The surface this binder covers on the mosquito target, an AGAP010775-PA-like protein from Anopheles, is a stretch of strands rich in tyrosines, bordered by loops and dotted with charged side chains. The binder is a nanobody, which reaches it with its three CDR loops and part of its framework. All structures and outcomes here come from computed models of the complex, not from measurement.

Target sequence: MISVYCEQSAYGGGWIVFQHRFNGEEDFYRNWVDYRDGFGSLDGEFWLGLENLHQLTSSRKHELMIVVIDTRGNYGYAHYDHFVIDDESENFKLKIVGRYEGTARDTLKQRLGDKFTTKDEDNDGWIYGNCAVSWKGAWWYDSCGSSDLNGPYAKSRKQSIAMTWDNFSGRSLTYTRMMIRHVD

Starting nanobody: QVQLQESGGGLVQPGGSLRLSCAASGDISSMAAMGWYRQAPGHQRELVAVKTDGPAAHYTESVKGRFTISRDNARKMVYLQMNSLKPEDTAVYYCNAREVIVRRGRPTEYIYWGQGTQVTVSS

This is the structural model for those sequences.
């Protein structure tokens, strides 16, 4: 049994939040073990853990909601009607990314089949480098891809490496929430 | 359907303060974001501040450090505390709420607006 942060009111309720960023106080430039097991505090910024995310998404069908706000306060969301990641033996690969609907544009479906990469576990599609080291984050990178919600928190609009959701606004993000809800 | 009604606008001297209030006709705990926009004559409506259903709040650059948005779900209220007001802050201020509901794997976004309240900062 794990403790989880649930969104019970907004978005129709019933969501398990597995990533939340809003102030930059938690360090997200972490090793594989931290991303596998989770880090941070449920009453602050946190990452639930890839093992927990795998167990939840593989046991029942889950939908995914991603919410972002950029440095100018533009709000966007991305919804996927089915979301599954593989287990650790497959490096938590994006196994299913379903139909997209939203206002933030789709940057995740093109990562279907990509593996999770951290600064100390290079599983990306870039054979000469590590995307997590280059972009100071952790994600299902290819070479290196169009999004990174686990990148550095933007302290100003002038910060060049930061959390991004490509094609949303062209700006870094100051708020992210990633959450899943089982589908009956 | 949620209706939003702003109040607290008025005439104020430069450097003064105002507190805008937005009363909602129904529960606001389900709103994904609530905020304030403003529109000066001859200009497009622009974001002033937005607050999510969590702790995050965002402000347009010109008001950072001077304005504070707060959200009281129990009272169905959203506030904008406006300090150190400047003539450039003169505008009609609109309350806004954004609701995203997901049913049968389909999200639907509803956006609600108030009728606005005038803020005038004397030159």
């Amino acid at each position: 049994m794990i403790s989880v942060y649930c969104e019970q009111s907004a978005y129709g309720g019933g969501w398990i939040v597995f990533q939340h960023r809003f102030n930059g106080e938690e360090d997200f430039y972490r090793n594989w073990v931290d991303y596998r097991d989770g880090f941070g505090s449920l009453d602050g910024e946190f990452w639930l853990g890839l093992e927990n995310l795998h167990q939840l998404t593989s046991s029942r069908k889950h939908e995914l909601m991603i919410v972002v706000i950029d440095t100018r306060g533009n709000y966007g969301y991305a919804h996927y009607d089915h979301f599954v990641i593989d287990d650790e033996s497959e490096n938590f690969k994006l196994k299913i990314v379903g139909r997209y609907e939203g206002t933030a544009r789709d940057t995740l479906k093109q990562r279907l089949g990509d593996k999770f990469t951290t600064k100390d576990e290079d599983n990306d599609g870039w054979i000469y480098g590590n995307c997590a080291v280059s972009w100071k984050g952790a994600w299902w990178y290819d070479s290196c891809g169009s999004s990174d919600l686990n990148g550095p928190y933007a302290k100003s609009r002038k910060q060049s490496i930061a959390m991004t959701w490509d094609n949303f606004s062209g700006r870094s993000l100051t708020y992210t929430r990633m959450m899943i809800r089982h589908v009956d | 359907q949620v209706q939003l009604q702003e109040s607290g606008g008025g005439l104020v001297q430069p450097g003064g303060s105002l507190r805008l209030s937005c009363a909602a006709s129904g529960d606001i705990s389900s709103m994904a974001a609530m905020g304030w926009y403003r529109q000066a004559p001859g200009h497009q409506r622009e974001l002033v501040a937005v607050k999510t259903d969590g702790p995050a709040a965002h402000y347009t650059e010109s008001v950072k450090g001077r304005f504070t948005i707060s959200r009281d779900n129990a009272r169905k209220m959203v506030y904008l505390q406006m300090n150190s007001l400047k003539p450039e802050d003169t505008a009609v201020y609109y309350c806004n709420a954004r609701e995203v509901i997901v049913r049968r794997g389909r999200p639907t976004e509803y956006i609600y607006w108030g009728q606005g309240t005038q803020v005038t900062v004397s030159s």

Residues are numbered sequentially along each chain, not by an antibody scheme. Each variant makes one swap in the binder and is compared with the best design so far.

## Ile101 to Val

Swapping Ile101 in CDR3 for Val is predicted to be tolerated. Both side chains only graze the target's Tyr11 and Gly12, so the missing carbon probably had little to do. Ile101 stays.

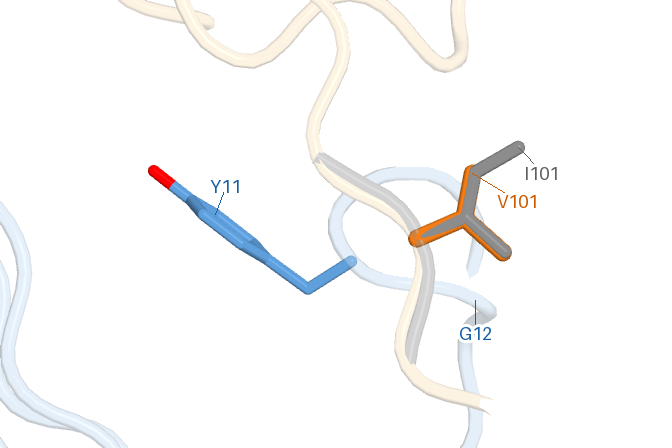
Ile101 to Val beside target Tyr11 and Gly12, with the old side chain gray, the new one orange and target residues blue. Each close-up shows one of several predicted models, with close polar atoms joined by dashes; the text follows the consensus of the predictions, so the two can differ.

## His58 to Ile

With Ile replacing His58 in CDR2, the modelled interface improves. The histidine lay against the target's Ile69, Gly73 and Thr174, and hydrogen-bonded to Thr174. Isoleucine gives these up and rests on target Tyr175. A nonpolar side chain against that ring seems worth more than the hydrogen bond, although the binder's pose also shifts. Ile58 is carried forward.

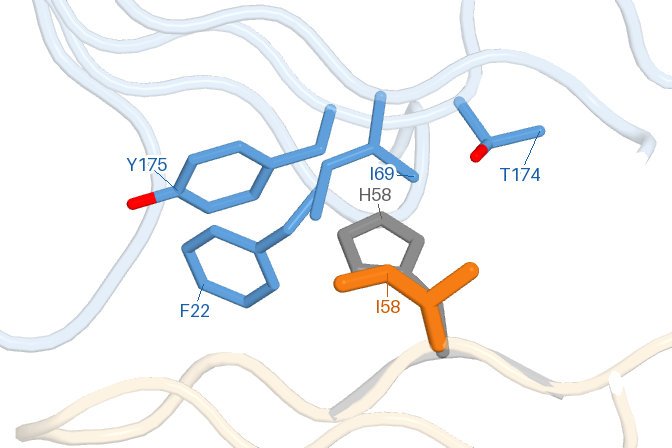
His58 to Ile, with the old binder laid onto the new pose, near target Phe22, Ile69, Thr174 and Tyr175.

## Arg106 to Ile

Changing Arg106 in CDR3 to Ile leaves the ranking about level. The arginine formed a salt bridge with target Glu101 but also sat near the like charge of target Arg99, whereas isoleucine merely brushes Glu101. Losing an attraction and a repulsion together may cancel out. Arg106 is retained.

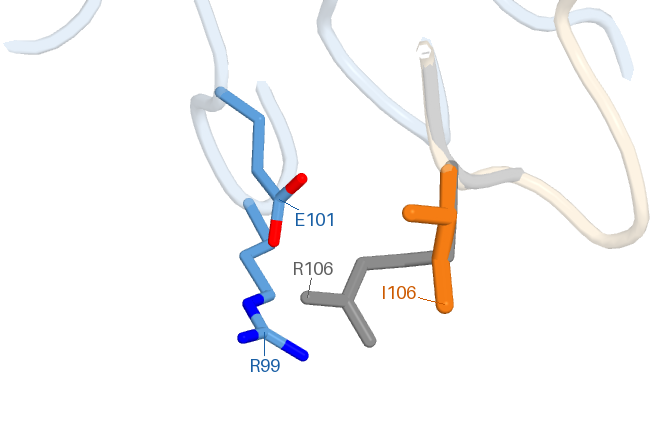
Arg106 to Ile, with target Arg99 and Glu101.

## Ala32 to Trp

Trp in place of Ala32 in CDR1 is predicted to be damaging. Alanine touches the target's Tyr11, and tryptophan keeps that contact while reaching Val67, Ile69 and Tyr75. The added contacts do not explain the decline, though the large ring may be hard to accommodate. Ala32 stays.

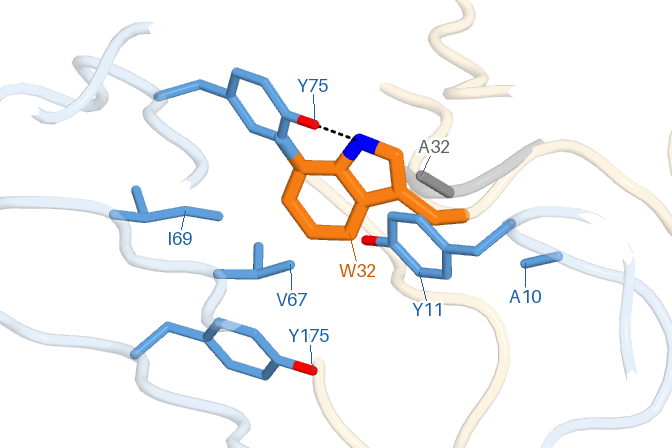
Ala32 to Trp among target Ala10, Tyr11, Val67, Ile69, Tyr75 and Tyr175.

## Glu109 to Tyr

The variant with Tyr for Glu109 in CDR3 ranks lower. Glutamate lies against target Tyr77, and tyrosine extends the contact to Tyr75 and Thr103. An aromatic ring looks a natural partner for this patch, so the cause is unclear, but the glutamate may contribute something beyond packing. The swap is dropped.

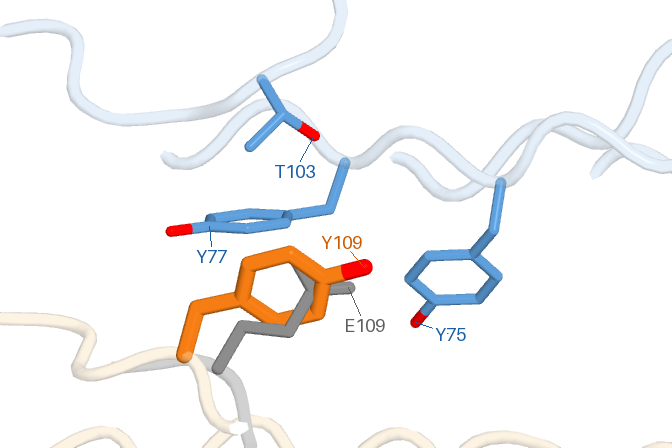
Glu109 to Tyr, with target Tyr75, Tyr77 and Thr103.

## Ala33 to Gly

When Ala33 in CDR1 becomes Gly, the modelled interface deteriorates. The alanine's methyl group met target Tyr75, while glycine makes no consistent contact with the target. Either that loss or glycine's more flexible backbone could be responsible. Ala33 is kept.

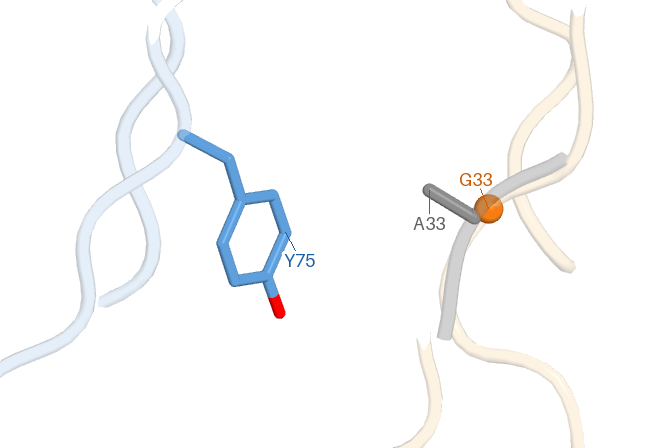
Ala33 to Gly next to target Tyr75.

## Ser30 to Trp

Replacing Ser30 in CDR1 with Trp is predicted to be tolerated, with no clear gain. Serine skims the target's loop at Ser9, Ala10 and Tyr11, and tryptophan settles against Ser9. Nearby, binder Asp53 gains contact with target Glu7 and Ala10, and binder Pro55 with Tyr5. This position seems to have room for bulk but little use for it, and Ser30 remains.

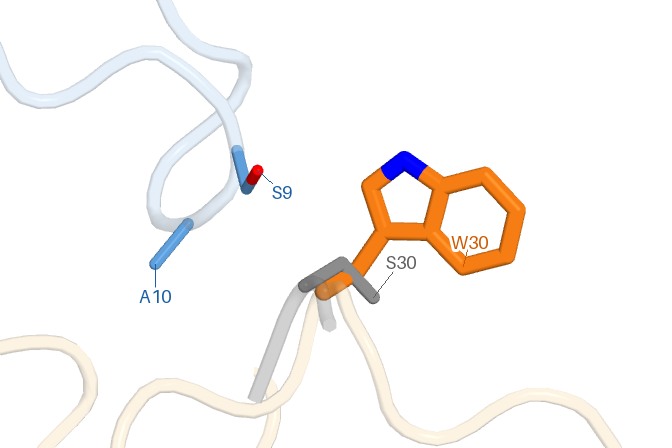
Ser30 to Trp beside target Ser9 and Ala10.

## Pro107 to Glu

Putting Glu at Pro107 in CDR3 is predicted to be damaging. Proline sat against the target's Tyr77, His79 and Glu101. Glutamate loses His79 and brings its negative charge close to Glu101, a likely source of repulsion. The neighbouring binder Arg106 also stops packing against Glu101. The swap is not kept.

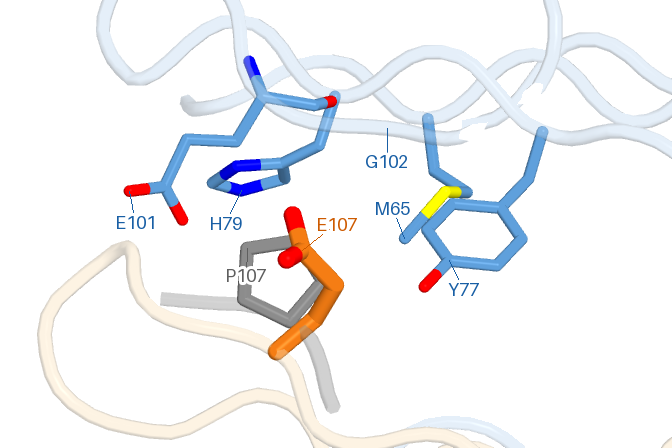
Pro107 to Glu, with target Met65, Tyr77, His79, Glu101 and Gly102.

## Val102 to Thr

Exchanging Val102 in CDR3 for Thr gives a variant that ranks lower. Threonine preserves the contact with target His79 and the backbone hydrogen bond to Arg181, but loses valine's contact with Trp15. The two side chains are nearly the same shape, which suggests that this site prefers a methyl group to a hydroxyl. Val102 stays.

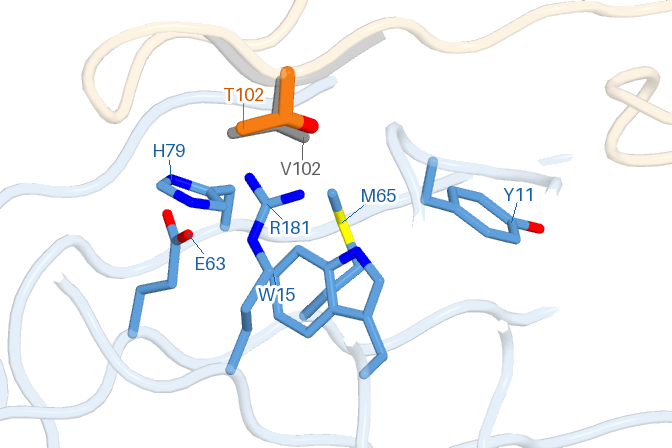
Val102 to Thr among target Tyr11, Trp15, Glu63, Met65, His79 and Arg181.

## Glu109 to Val

With Val substituted for Glu109, the modelled interface deteriorates sharply. Valine still touches target Tyr77, and binder Gly105 even gains a backbone hydrogen bond to target His79, so the contacts do not account for the drop. Since Tyr also fared worse here, the glutamate's charge or its effect on the shape of CDR3 may matter. Glu109 is retained.

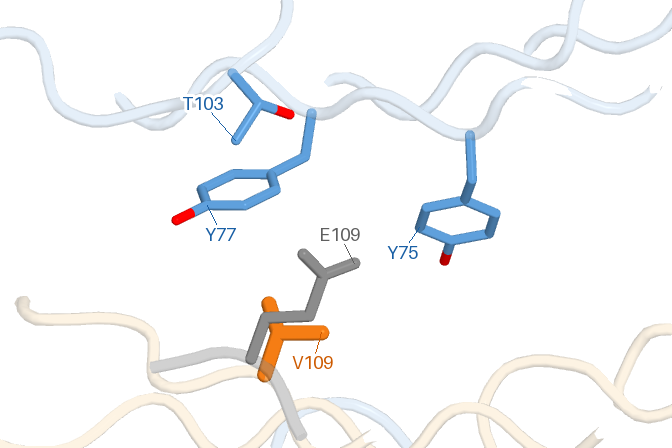
Glu109 to Val, with target Tyr75, Tyr77 and Thr103.

## Pro107 to Val

Swapping Pro107 for Val is predicted to be advantageous. Valine keeps proline's contacts with the target's Tyr77, His79 and Glu101, and adds a backbone hydrogen bond to Glu101. Unlike proline it has a backbone NH to offer, and unlike glutamate it brings no competing charge, which together may explain the gain. Elsewhere, binder Val102 picks up target Tyr11 and Met65, while binder Ala33 loses Tyr75 and Arg106 no longer packs against Glu101. Val107 joins Ile58 in the best design so far.

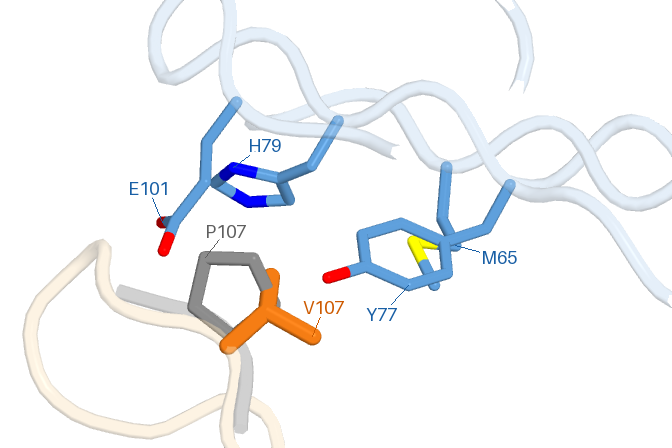
Pro107 to Val, with target Met65, Tyr77, His79 and Glu101.

## Thr52 to Val

Val in place of Thr52 in CDR2 ranks about the same. Both rest on target Tyr175, so the threonine's hydroxyl appears dispensable. Next door, binder Asp53 trades a backbone hydrogen bond to target Arg177 for a hydrogen bond to His20, and binder Pro55 loses touch with Tyr5 and His20. Thr52 stays.

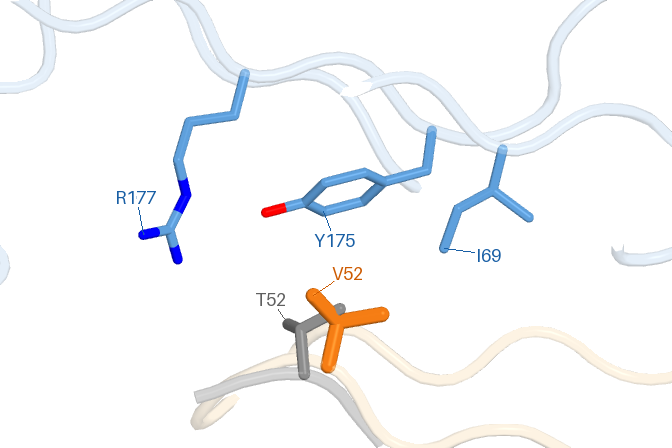
Thr52 to Val near target Ile69, Tyr175 and Arg177.

## Val107 to His

Changing Val107 to His is predicted to be severely damaging. Histidine meets the same target residues, Tyr77, His79 and Glu101, and hydrogen-bonds to His79, but the backbone bond to Glu101 disappears. Binder Val102 also loses its contact with target Trp15 and its backbone bond to Arg181. The bulkier ring probably displaces this part of CDR3. Val107 is kept.

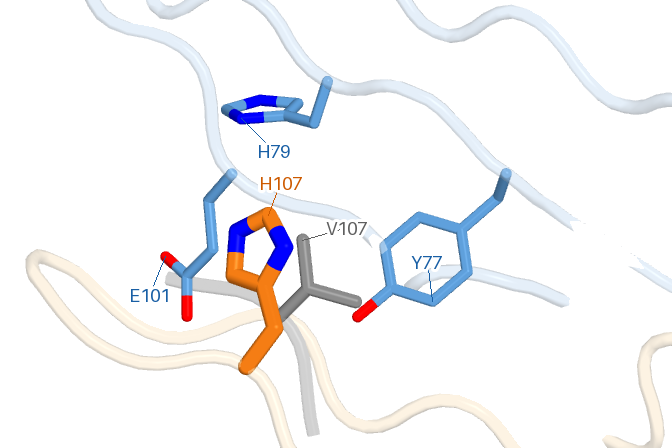
Val107 to His, with target Tyr77, His79 and Glu101.

## Thr52 to His

The variant carrying His instead of Thr52 ranks lower. Histidine still lies against target Tyr175, but binder Asp53 loses its backbone bond to Arg177, Pro55 leaves His20, and framework Leu47 leaves Arg72. The first two losses also occurred with the tolerated Val, so the likelier problem is that a ring fits less well here than a small branched side chain. Thr52 remains.

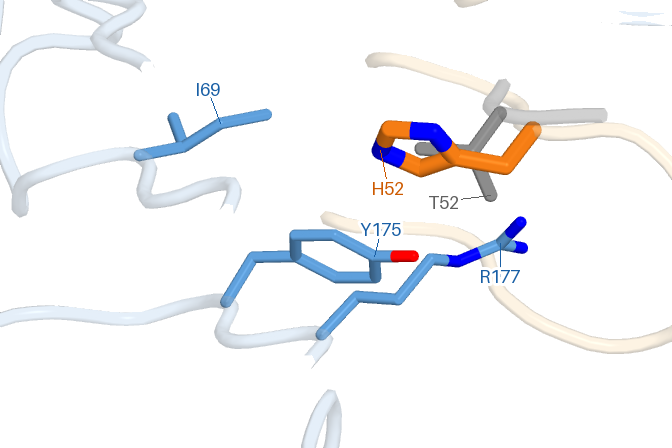
Thr52 to His near target Ile69, Tyr175 and Arg177.

## Pro55 to Ile

When Pro55 in CDR2 becomes Ile, the modelled interface improves. Proline touched the target's Tyr5 and His20, while isoleucine keeps Tyr5 and exchanges His20 for Phe22 and Asp43. Binder Asp53 gains a hydrogen bond to target Tyr5 and is no longer near the like charge of Glu7, though it loses its backbone bond to Arg177. Better nonpolar packing and a more comfortable Asp53 may both contribute. Ile55 is carried forward.

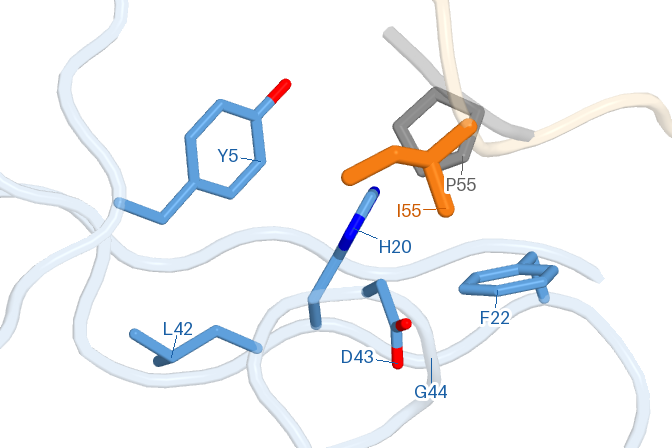
Pro55 to Ile among target Tyr5, His20, Phe22, Leu42, Asp43 and Gly44.

## The resulting design

The best design overall combines His58 to Ile, Pro107 to Val and Pro55 to Ile. It ranks far higher than the starting nanobody, and its interface is predicted with confidence.

Final nanobody: QVQLQESGGGLVQPGGSLRLSCAASGDISSMAAMGWYRQAPGHQRELVAVKTDGIAAIYTESVKGRFTISRDNARKMVYLQMNSLKPEDTAVYYCNAREVIVRRGRVTEYIYWGQGTQVTVSS

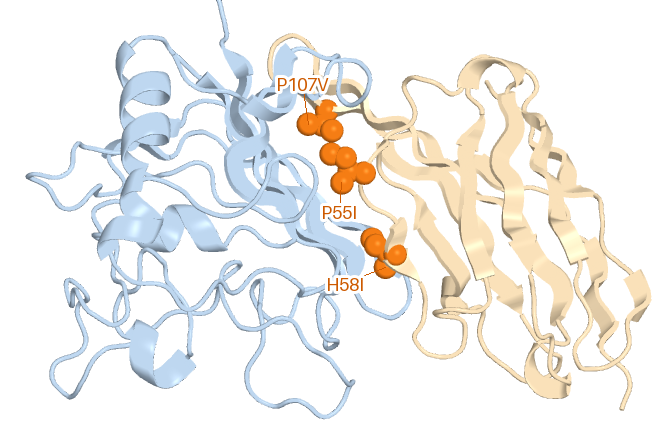
The whole final complex, with the target pale blue, the binder pale orange and the side chains that differ from the start as orange spheres.

## What this target wants

The predictions favor branched, nonpolar side chains against the target's aromatic residues. In CDR2, that means Ile55 at target Tyr5 and Phe22, and Ile58 at Ile69, Thr174 and Tyr175. Position 52 suits a small branched residue, Thr or Val, and Asp53 supplies a hydrogen bond to target Tyr5 and a salt bridge with Arg177.

In CDR3, the models favor Val102 against target Tyr11, Trp15, Met65 and His79, and Val107 against Tyr77, His79 and Glu101. Backbone hydrogen bonds accompany this packing, from binder Val100 and Val102 to target Tyr11, from Val102 to Arg181, and from Val107 to Glu101. Framework residues Tyr37, Gln44, Arg45 and Leu47 also hold the target's loop at Arg72 and Gly73, though none was varied.

The predictions argue against bulky rings at binder positions 32, 52 and 107, a negative charge at 107, a hydroxyl at 102 and glycine at 33. They favor keeping Glu109, even though it makes no steady contact in the final model. Positions 30, 101 and 106 each tolerated the swap tried, without benefit. Extra contacts alone are a poor guide on this surface, where the predicted gains came from moderately sized side chains that appear to fit closely.